Biochemist: The target is recombination protein RecR, from bacteria.

Target sequence: MDINRLIESFLKFPGIGPRQARRFVYFLAGENKEYADNLAKLILEVKSGMKQCESCYRYFESKNIEIDLCPVCSGASRDSSVIMVVEKDVDLENIERTGNFRGKYFVLGGLLSLAGNGIAEVRLKQLFDKVKKGKPAEIILATSATVEGENTNLYIERILEPLKVKITRLGRGLSTGAELEYSDSDTIENALKNRQ

Starting binder sequence: QSTFAARLRGISDARAIAALRILLAPNRFLLQLIEEEEEEDEDEDEDEDEDEEDDEEFRAHMEEIVRELLRLLRAYARRGAQ

Predicted complex (target, then binder):
């Protein structure tokens, strides 16, 4: 096996550069075979045991192929009139973990940028279709307080405009450049209370 | 939402122009088609696919948005010339 191929595989990980990818490879080379075999087994188990929710597009664990909705989207106690739009699954998990949000989610899968994601890579059509069909009372935009996040917010607002849904922004009060992934529970709770 | 243009007016012209360019970039194919139509005065009926009316509705909506983004960008360019 060419170690460069494994390095390239790790380079696809978010936030991982060439130096860190090489460190991962040499760490694995130095571990015993049982550790490496188990890691490979766990990767395959995650890949085979995760499904993508047909309503919010988050990945969730399910062994039952007949289940198409995640626990939040199928939950009878959830307020279907409020949808929180997040960039990534980890943002959803961070908010969900606080227990402060009772609505439902939608995972964009990325943010718009000149260098990266186009319309096909960000689930704008799926969001439009979901809001058109479900007619929620409110959409909370919970993207990062970054230029990419704000530009994506502007686009979503324009796209949803004819559907006449109330749109608010989460993230007012978070520091510039902050990501929801790294925000603590109190910071997220205050952003929810002060959304506009 | 009805305040899209107002949100742009709430920031500097340079940032508004940059934002508009970023928002137009993902629609380069649609942008090219729209510019070609504006250069020719054609009254052309769109051909609808029998299978996917929702896709055609969204495409028409996105074309409308792209035209608005272009109009706004041109307006900001004019303000800079004055």
């Amino acid at each position: 096996m060419d170690i460069n191929r494994l390095i390239e595989s790790f380079l696809k990980f978010p936030g991982i550069g060439p130096r860190q990818a090489r460190r991962f490879v040499y760490f694995l080379a130095g571990e015993n075979k049982e550790y490496a075999d188990n890691l490979a087994k766990l990767i395959l188990e995650v890949k085979s045991g995760m499904k993508q929710c047909e309503s919010c597009y988050r990945y969730f664990e399910s062994k039952n192929i007949e289940i198409d909705l995640c626990p939040v989207c199928s939950g009878a106690s959830r307020d279907s009139s409020v949808i929180m739009v997040v960039e990534k699954d980890v943002d959803l998990e961070n908010i969900e973990r606080t227990g402060n949000f009772r609505g439902k989610y939608f995972v964009l899968g990325g943010l718009l940028s000149l260098a990266g994601n186009g319309i096909a890579e960000v689930r704008l059509k799926q969001l439009f279709d979901k809001v058109k069909k479900g007619k929620p009372a409110e959409i909370i935009l919970a993207t990062s307080a970054t230029v990419e996040g704000e530009n994506t917010n502007l686009y979503i607002e324009r796209i949803l405009e004819p559907l006449k849904v109330k749109i608010t922004r989460l993230g007012r009060g978070l520091s510039t450049g902050a990501e929801l992934e790294y925000s603590d529970s109190d910071t997220i709770e205050n952003a929810l209370k002060n959304r506009q | 939402q009805s305040t899209f243009a107002a949100r742009l007016r709430g920031i500097s012209d340079a940032r508004a122009i940059a934002a508009l360019r970023i928002l137009l970039a993902p629609n380069r194919f649609l942008l090219q088609l729209i510019e070609e139509e504006e250069e020719e005065d054609e009254d052309e009926d769109e051909d609808e696919d029998e299978d996917e009316e929702d896709d055609e509705e969204f495409r028409a909506h996105m074309e409308e948005i792209v035209r608005e983004l272009l109009r706004l960008l041109r307006a900001y360019a004019r303000r800079g010339a004055q």

Structural biologist: All structures and binding outcomes here are computed predictions rather than measurements.

Biochemist: The first variant is Leu23Gln/Glu68Phe. The binder's Leu23, in helix 2, rests against the target's Asn151 and Tyr155, and its Glu68, in helix 3, forms a salt bridge with the target's Arg158. Is the pair predicted to hurt or help binding?

Structural biologist: It hurts badly. The variant has no reliable placement on the target, so its contacts cannot be read. Losing a hydrophobic contact or a charge pair could each matter, and this variant cannot separate them.

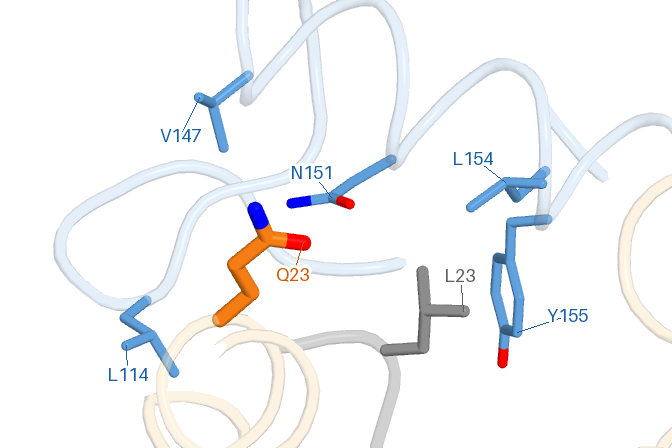
Leu23Gln, overlaid on the earlier design's pose near the target's Asn151, Leu154 and Tyr155, with the old side chain gray, the new one orange and target residues blue. The close-ups each come from a single predicted structure, whose polar contacts are dashed; some don't hold up in repeat predictions, and the text doesn't count them.

Biochemist: What is the expected affinity change for Leu23Val, a smaller side chain facing the same target residues, Asn151 and Tyr155?

Structural biologist: None to speak of. Valine no longer reaches Asn151 but stays against Tyr155, so nonpolar contact with that ring may be enough. The starting design remains the incumbent.

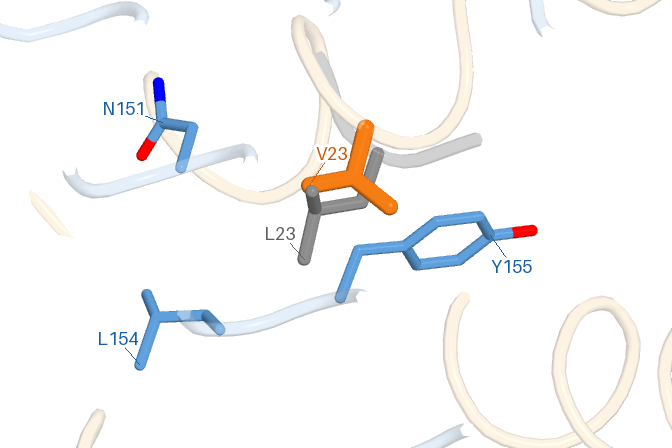
Leu23Val beside the target's Asn151, Leu154 and Tyr155.

Biochemist: The binder's Ser2, in the loop before helix 1, only grazes the target's Glu161. Hypothetically, would Ser2Thr make binding worse or better?

Structural biologist: Better, by the prediction, and it becomes the incumbent. Threonine brushes the target's Arg158 as well as Glu161. Its extra methyl group may add a little packing, but such faint contacts hardly explain the gain.

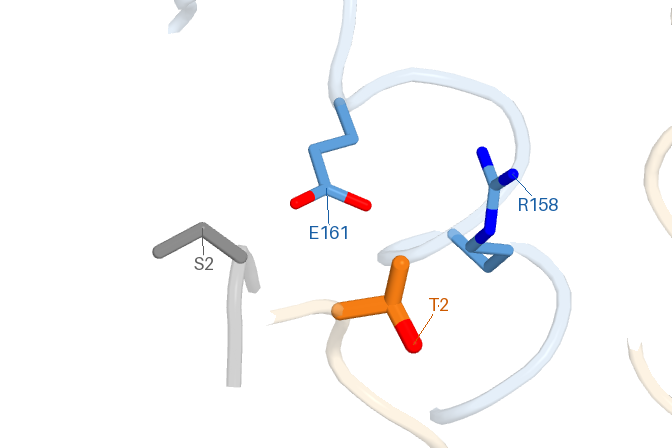
Ser2Thr near the target's Arg158 and Glu161, with the old binder overlaid on the new pose.

Biochemist: The binder's Asn27, in helix 2, lies against the target's Tyr155 and hydrogen-bonds to it. Can Asn27Thr out-bind the incumbent in the prediction?

Structural biologist: No, it ties and is set aside. Threonine keeps a hydrogen bond to Tyr155 and adds one through the backbone. Helix 2 gains contacts with the target's Ile119, Ala120 and Leu124, while helix 3 loses contacts with Ile119, Leu124 and Phe128, so the shifts may cancel.

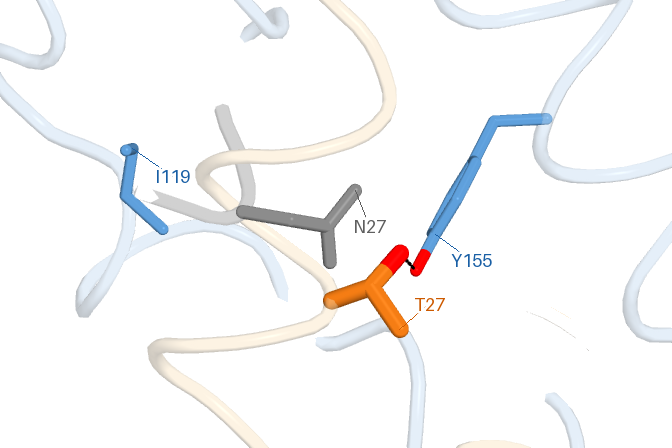
Asn27Thr with the target's Ile119 and Tyr155.

Biochemist: The binder's Phe29, also in helix 2, has no consistent contact with the target. Is Phe29Arg tolerated without loss of predicted affinity?

Structural biologist: Yes, and predicted affinity even improves, so it is carried forward. Arginine makes no lasting contact in this variant either, leaving the gain unexplained by the interface. Possibly a charged side chain suits an exposed position better than a greasy ring.

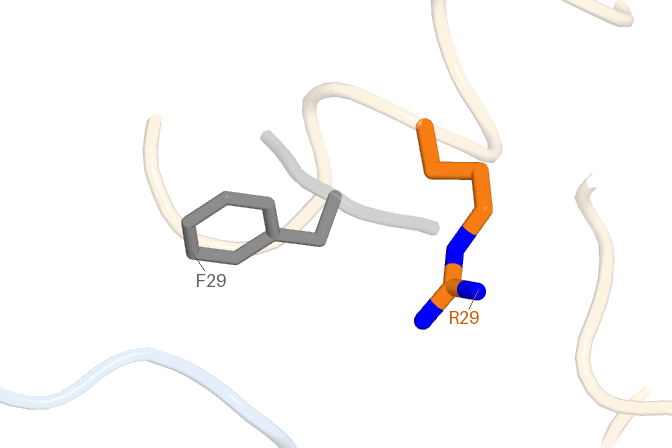
Phe29Arg, with no target residue close enough to be drawn.

Biochemist: In helix 3, the binder's Ile65 sits against the target's Arg158 and Ile159. Does Ile65Val hurt or help the modelled binding?

Structural biologist: It hurts, and is dropped. Valine, one carbon smaller, keeps Arg158 but loses Ile159. Elsewhere, the binder's Arg7 loses a salt bridge with the target's Glu150, and Leu23 its backbone hydrogen bond to Tyr155. In this design, the cost may come partly from those wider shifts.

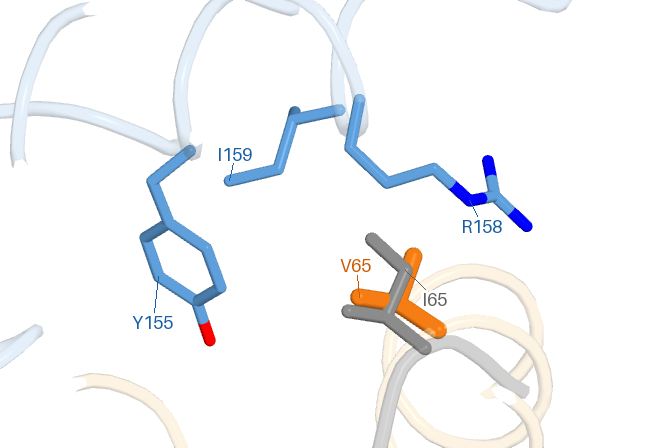
Ile65Val among the target's Tyr155, Arg158 and Ile159.

Biochemist: In helix 1, the binder's Thr3 touches the target's Glu157, and Phe4 lies across Leu154, Tyr155 and Arg158. What is the expected affinity change for Thr3Val/Phe4Met?

Structural biologist: A large decrease. Val3 still touches Glu157, but Met4 keeps only Tyr155 and Arg158, and the binder's Pro26 comes away from the target's Ile119. A flexible methionine may cover Leu154 less well than a flat ring, though neither change is isolated. The incumbent stays.

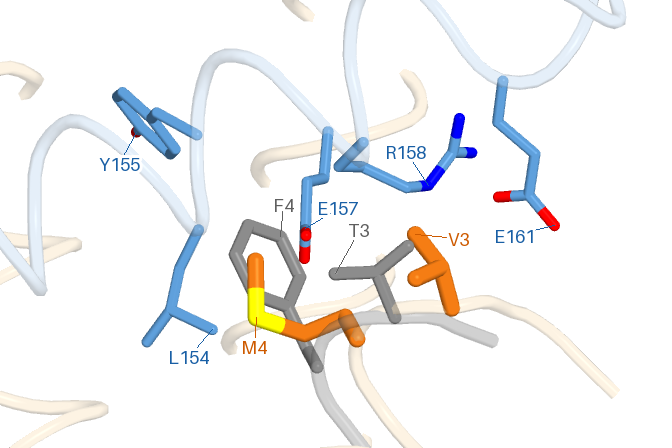
Thr3Val/Phe4Met facing the target's Leu154, Tyr155, Glu157, Arg158 and Glu161.

Biochemist: Hypothetically, would Glu68Phe alone, replacing the binder's salt bridge to the target's Arg158, make binding worse or better?

Structural biologist: Far worse in the prediction, so it is discarded. Again no dependable pose emerges, and no contacts can explain why. Phenylalanine offers Arg158 neither a charge nor a hydrogen-bonding group, which may matter. This change could account for the first variant's result without any contribution from Gln23.

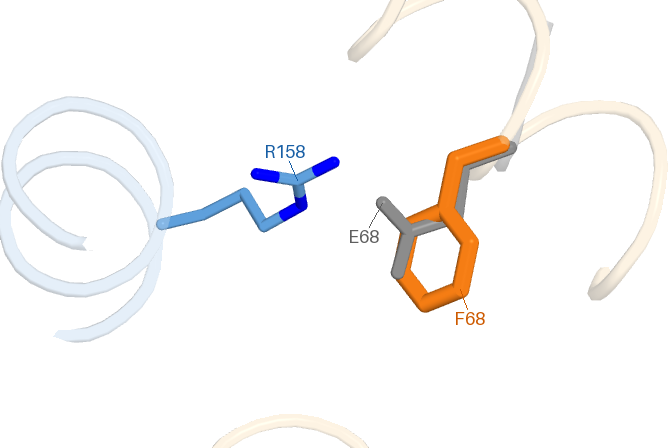
Glu68Phe and the target's Arg158.

Biochemist: Next is Thr3Val/Pro26Ala. The binder's Thr3 touches the target's Glu157, and Pro26, within helix 2, contacts Leu112, Gly118 and Ile119. Can this variant out-bind the incumbent in the prediction?

Structural biologist: Yes, it can, and both changes are kept. Val3 keeps Glu157, reaches Arg158 and makes a backbone hydrogen bond to Glu161. Ala26 retains Leu112 and Ile119, and the binder's Leu23 now meets the target's Leu154. Alanine restores the backbone NH that proline lacks, which may steady the helix, but the credit belongs to the pair. Since valine fits here, Met4 looks the likelier cause of the earlier loss.

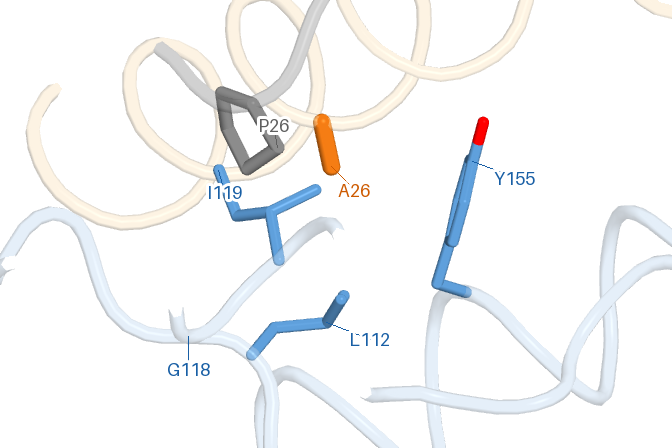
Pro26Ala beside the target's Leu112, Gly118, Ile119 and Tyr155.

Biochemist: The binder's Leu23 now contacts the target's Asn151, Leu154 and Tyr155, and Leu30, further along helix 2, contacts Leu124 and Tyr155. Is Leu23Lys/Leu30Phe tolerated without loss of predicted affinity?

Structural biologist: No, much of the predicted affinity is lost, and the incumbent stands. Lys23 holds only Tyr155, while Phe30 keeps Leu124 but trades Tyr155 for Ile119. The binder's Phe4 loses Leu154, and Ala26 loses Leu112 and Ile119. A charge in this largely nonpolar patch, a bulkier ring, or both may unsettle the packing.

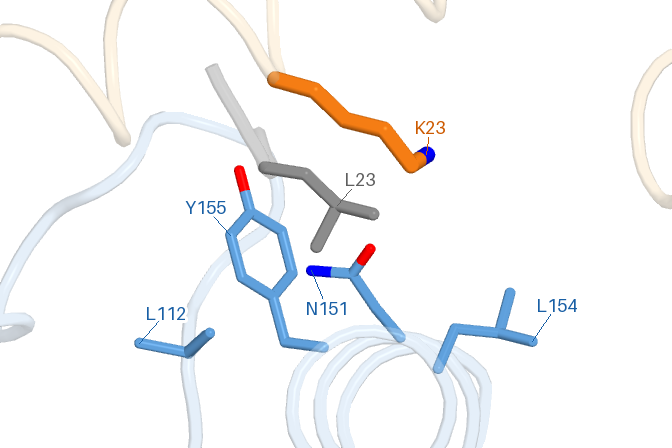
Leu23Lys with the target's Leu112, Asn151, Leu154 and Tyr155.

Biochemist: The binder's Phe58, in helix 3, nestles against the target's Lys125 and Phe128. Is Phe58Tyr predicted to hurt or help?

Structural biologist: Neither, and it is not kept. Tyrosine preserves both contacts, reaches Ile159 and hydrogen-bonds to the backbone of Lys125. But the binder's Leu30 loses the target's Leu124, and Met62 loses Ile159. The shared ring probably does the main work.

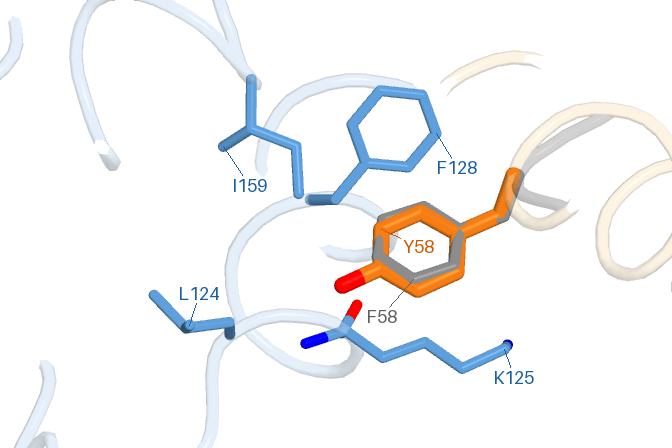
Phe58Tyr among the target's Leu124, Lys125, Phe128 and Ile159.

Biochemist: The binder's Leu8, in helix 1, just skims the target's Leu154, and Leu33, in helix 2, rests on Ala120. What is the expected affinity change for Leu8Glu/Leu33Ala?

Structural biologist: A decrease, so both leucines stay. Neither new residue keeps in touch with the target. The binder's Thr2 and Val3 also lose Arg158, and Phe4 loses Leu154. These peripheral leucines may help seat the helices, though I cannot say which matters more.

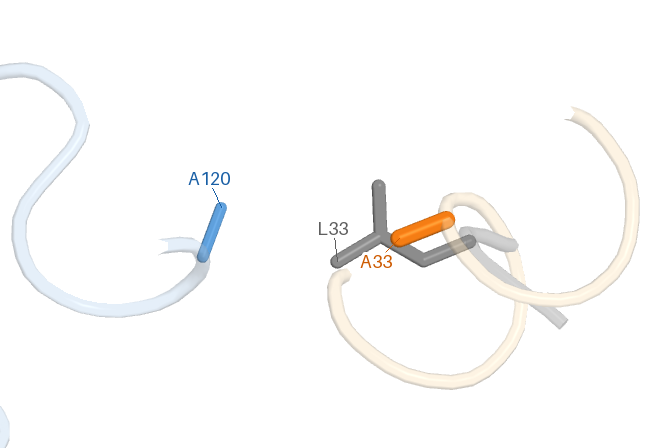
Leu33Ala near the target's Ala120.

Biochemist: In the current incumbent, the binder's Arg29 does touch the target's Ile119. Hypothetically, would Arg29Met make binding worse or better?

Structural biologist: Neither better nor worse in the prediction, so arginine stays. Methionine contacts Ile119 and Ala120, and the binder's Ala26 gains Tyr155 while Leu23 loses Asn151. The charge seems dispensable, and a long, flexible side chain may be what serves at this edge.

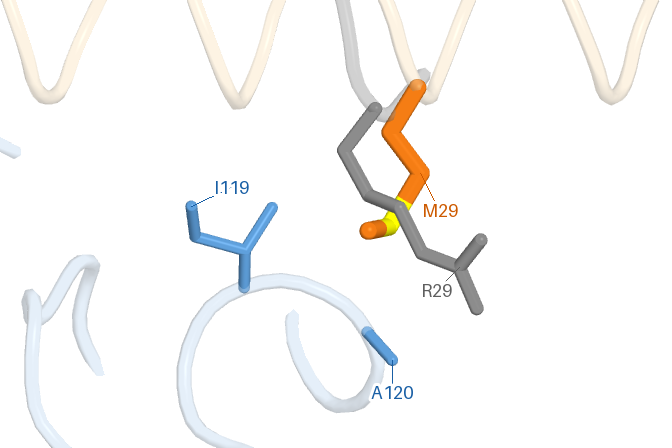
Arg29Met beside the target's Ile119 and Ala120.

Biochemist: Can Leu23Phe, putting a ring where leucine meets the target's Asn151, Leu154 and Tyr155, out-bind the incumbent in the prediction?

Structural biologist: No, it ties, and leucine stays. Phenylalanine keeps those partners and adds Leu112, but the binder's Thr2 and Val3 lose Arg158, and Val3 loses Glu157. With valine also tying earlier, this position appears to accept nonpolar side chains of quite different sizes.

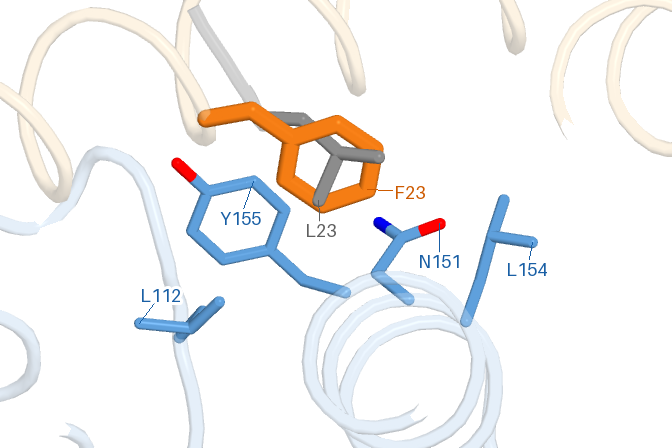
Leu23Phe with the target's Leu112, Asn151, Leu154 and Tyr155.

Biochemist: The binder's Arg7, in helix 1, leans on the target's Leu154 and forms a salt bridge with Glu157, near the like-charged Arg169. Is Arg7Ala tolerated without loss of predicted affinity?

Structural biologist: Yes, with predicted affinity about unchanged, so the incumbent stays. Alanine still touches Leu154, and the binder's Phe4 and Ala26 gain contact with Tyr155. Losing the attraction to Glu157 may be offset by relieving the repulsion from Arg169.

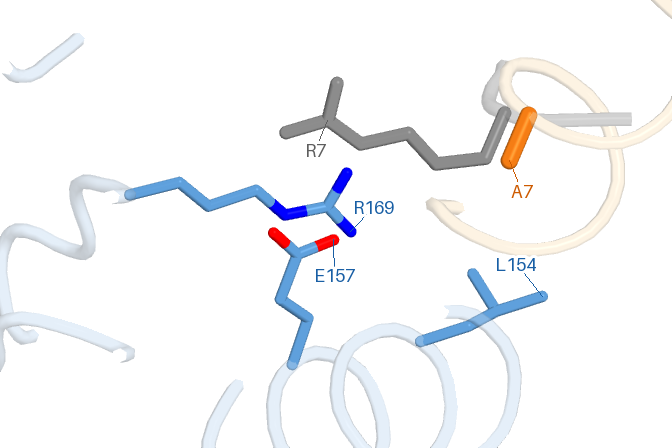
Arg7Ala near the target's Leu154, Glu157 and Arg169.

Biochemist: Now Ile65Val on the present incumbent, where isoleucine still contacts the target's Arg158 and Ile159. Does it hurt or help the modelled binding?

Structural biologist: Neither, this time, and isoleucine is retained. Valine again loses Ile159, but the binder's Ile34 picks up the target's Lys125. The other bonds lost in the earlier Ile65Val variant are already absent from this incumbent, so the cost seems to depend on the surrounding design.

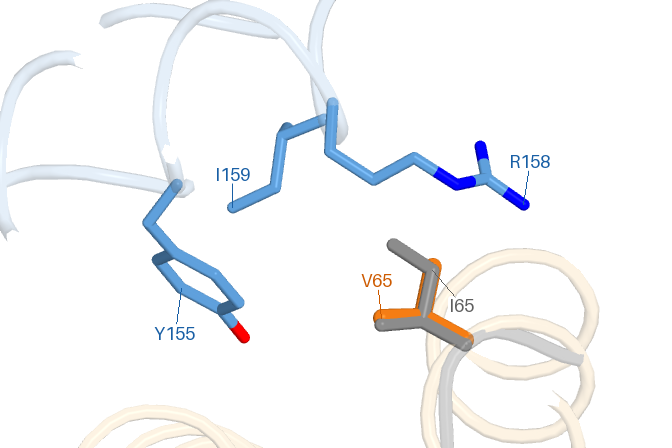
Ile65Val with the target's Tyr155, Arg158 and Ile159.

Biochemist: The binder's Asn27 lies against the target's Tyr155 and hydrogen-bonds to it, and Glu68 pairs with Arg158. What is the expected affinity change for Asn27Thr/Glu68Tyr?

Structural biologist: An increase, making this the incumbent. Thr27 hydrogen-bonds to Tyr155, including through the backbone, Tyr68 lies against Arg158, and the binder's Thr2 gains a hydrogen bond to Glu161. Tyrosine can stack on arginine while offering a polar hydroxyl, which may distinguish it from phenylalanine. Asn27Thr alone only tied, but in an earlier design, so neither change can take sole credit.

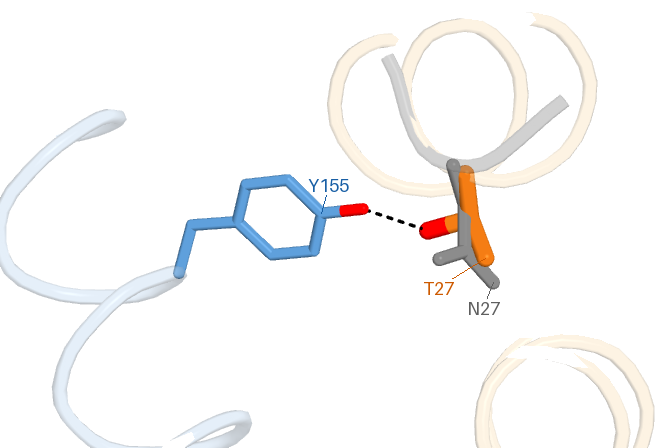
Asn27Thr beside the target's Tyr155.

Biochemist: Which design is best overall?

Structural biologist: This one, carrying Ser2Thr/Thr3Val/Pro26Ala/Asn27Thr/Phe29Arg/Glu68Tyr. It is predicted to bind far better than the start, with a confidently modelled interface.

Final binder sequence: QTVFAARLRGISDARAIAALRILLAATRRLLQLIEEEEEEDEDEDEDEDEDEEDDEEFRAHMEEIVRYLLRLLRAYARRGAQ

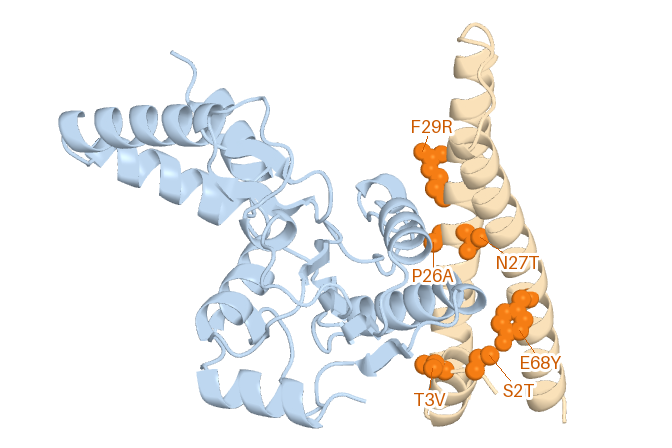
The whole final complex, with the target pale blue, the binder pale orange and side chains that differ from the start as orange spheres.

Biochemist: What does this target want from a binder?

Structural biologist: The predictions favor nonpolar cover for the target's Leu154, Tyr155 and Ile159, supplied by the binder's Phe4, Leu23, Leu30, Met62 and Ile65. Position 23 accepts valine, leucine or phenylalanine, and position 27 suits a small hydrogen-bonding partner for Tyr155. Ala26 and Leu33 meet the target's Ile119 and Ala120, while an aromatic ring at 58 fits against Lys125 and Phe128.

Around the rim, they favor Thr2 by the target's Glu161, arginine or methionine at 29, and Tyr68 on Arg158, alongside Thr27. The binder's Glu64 supplies a salt bridge to Arg158 in the final design, and Asp54, Asp55 and Glu57 pair with the target's Lys125 and Lys132, though none of these is varied. Arg7's salt bridge appears optional.

The predictions most clearly disfavor phenylalanine at 68. They also caution against Met4, Lys23 with Phe30, and Glu8 with Ala33, all seen only in paired changes. Extra contacts alone often bring no predicted gain when neighboring residues lose theirs.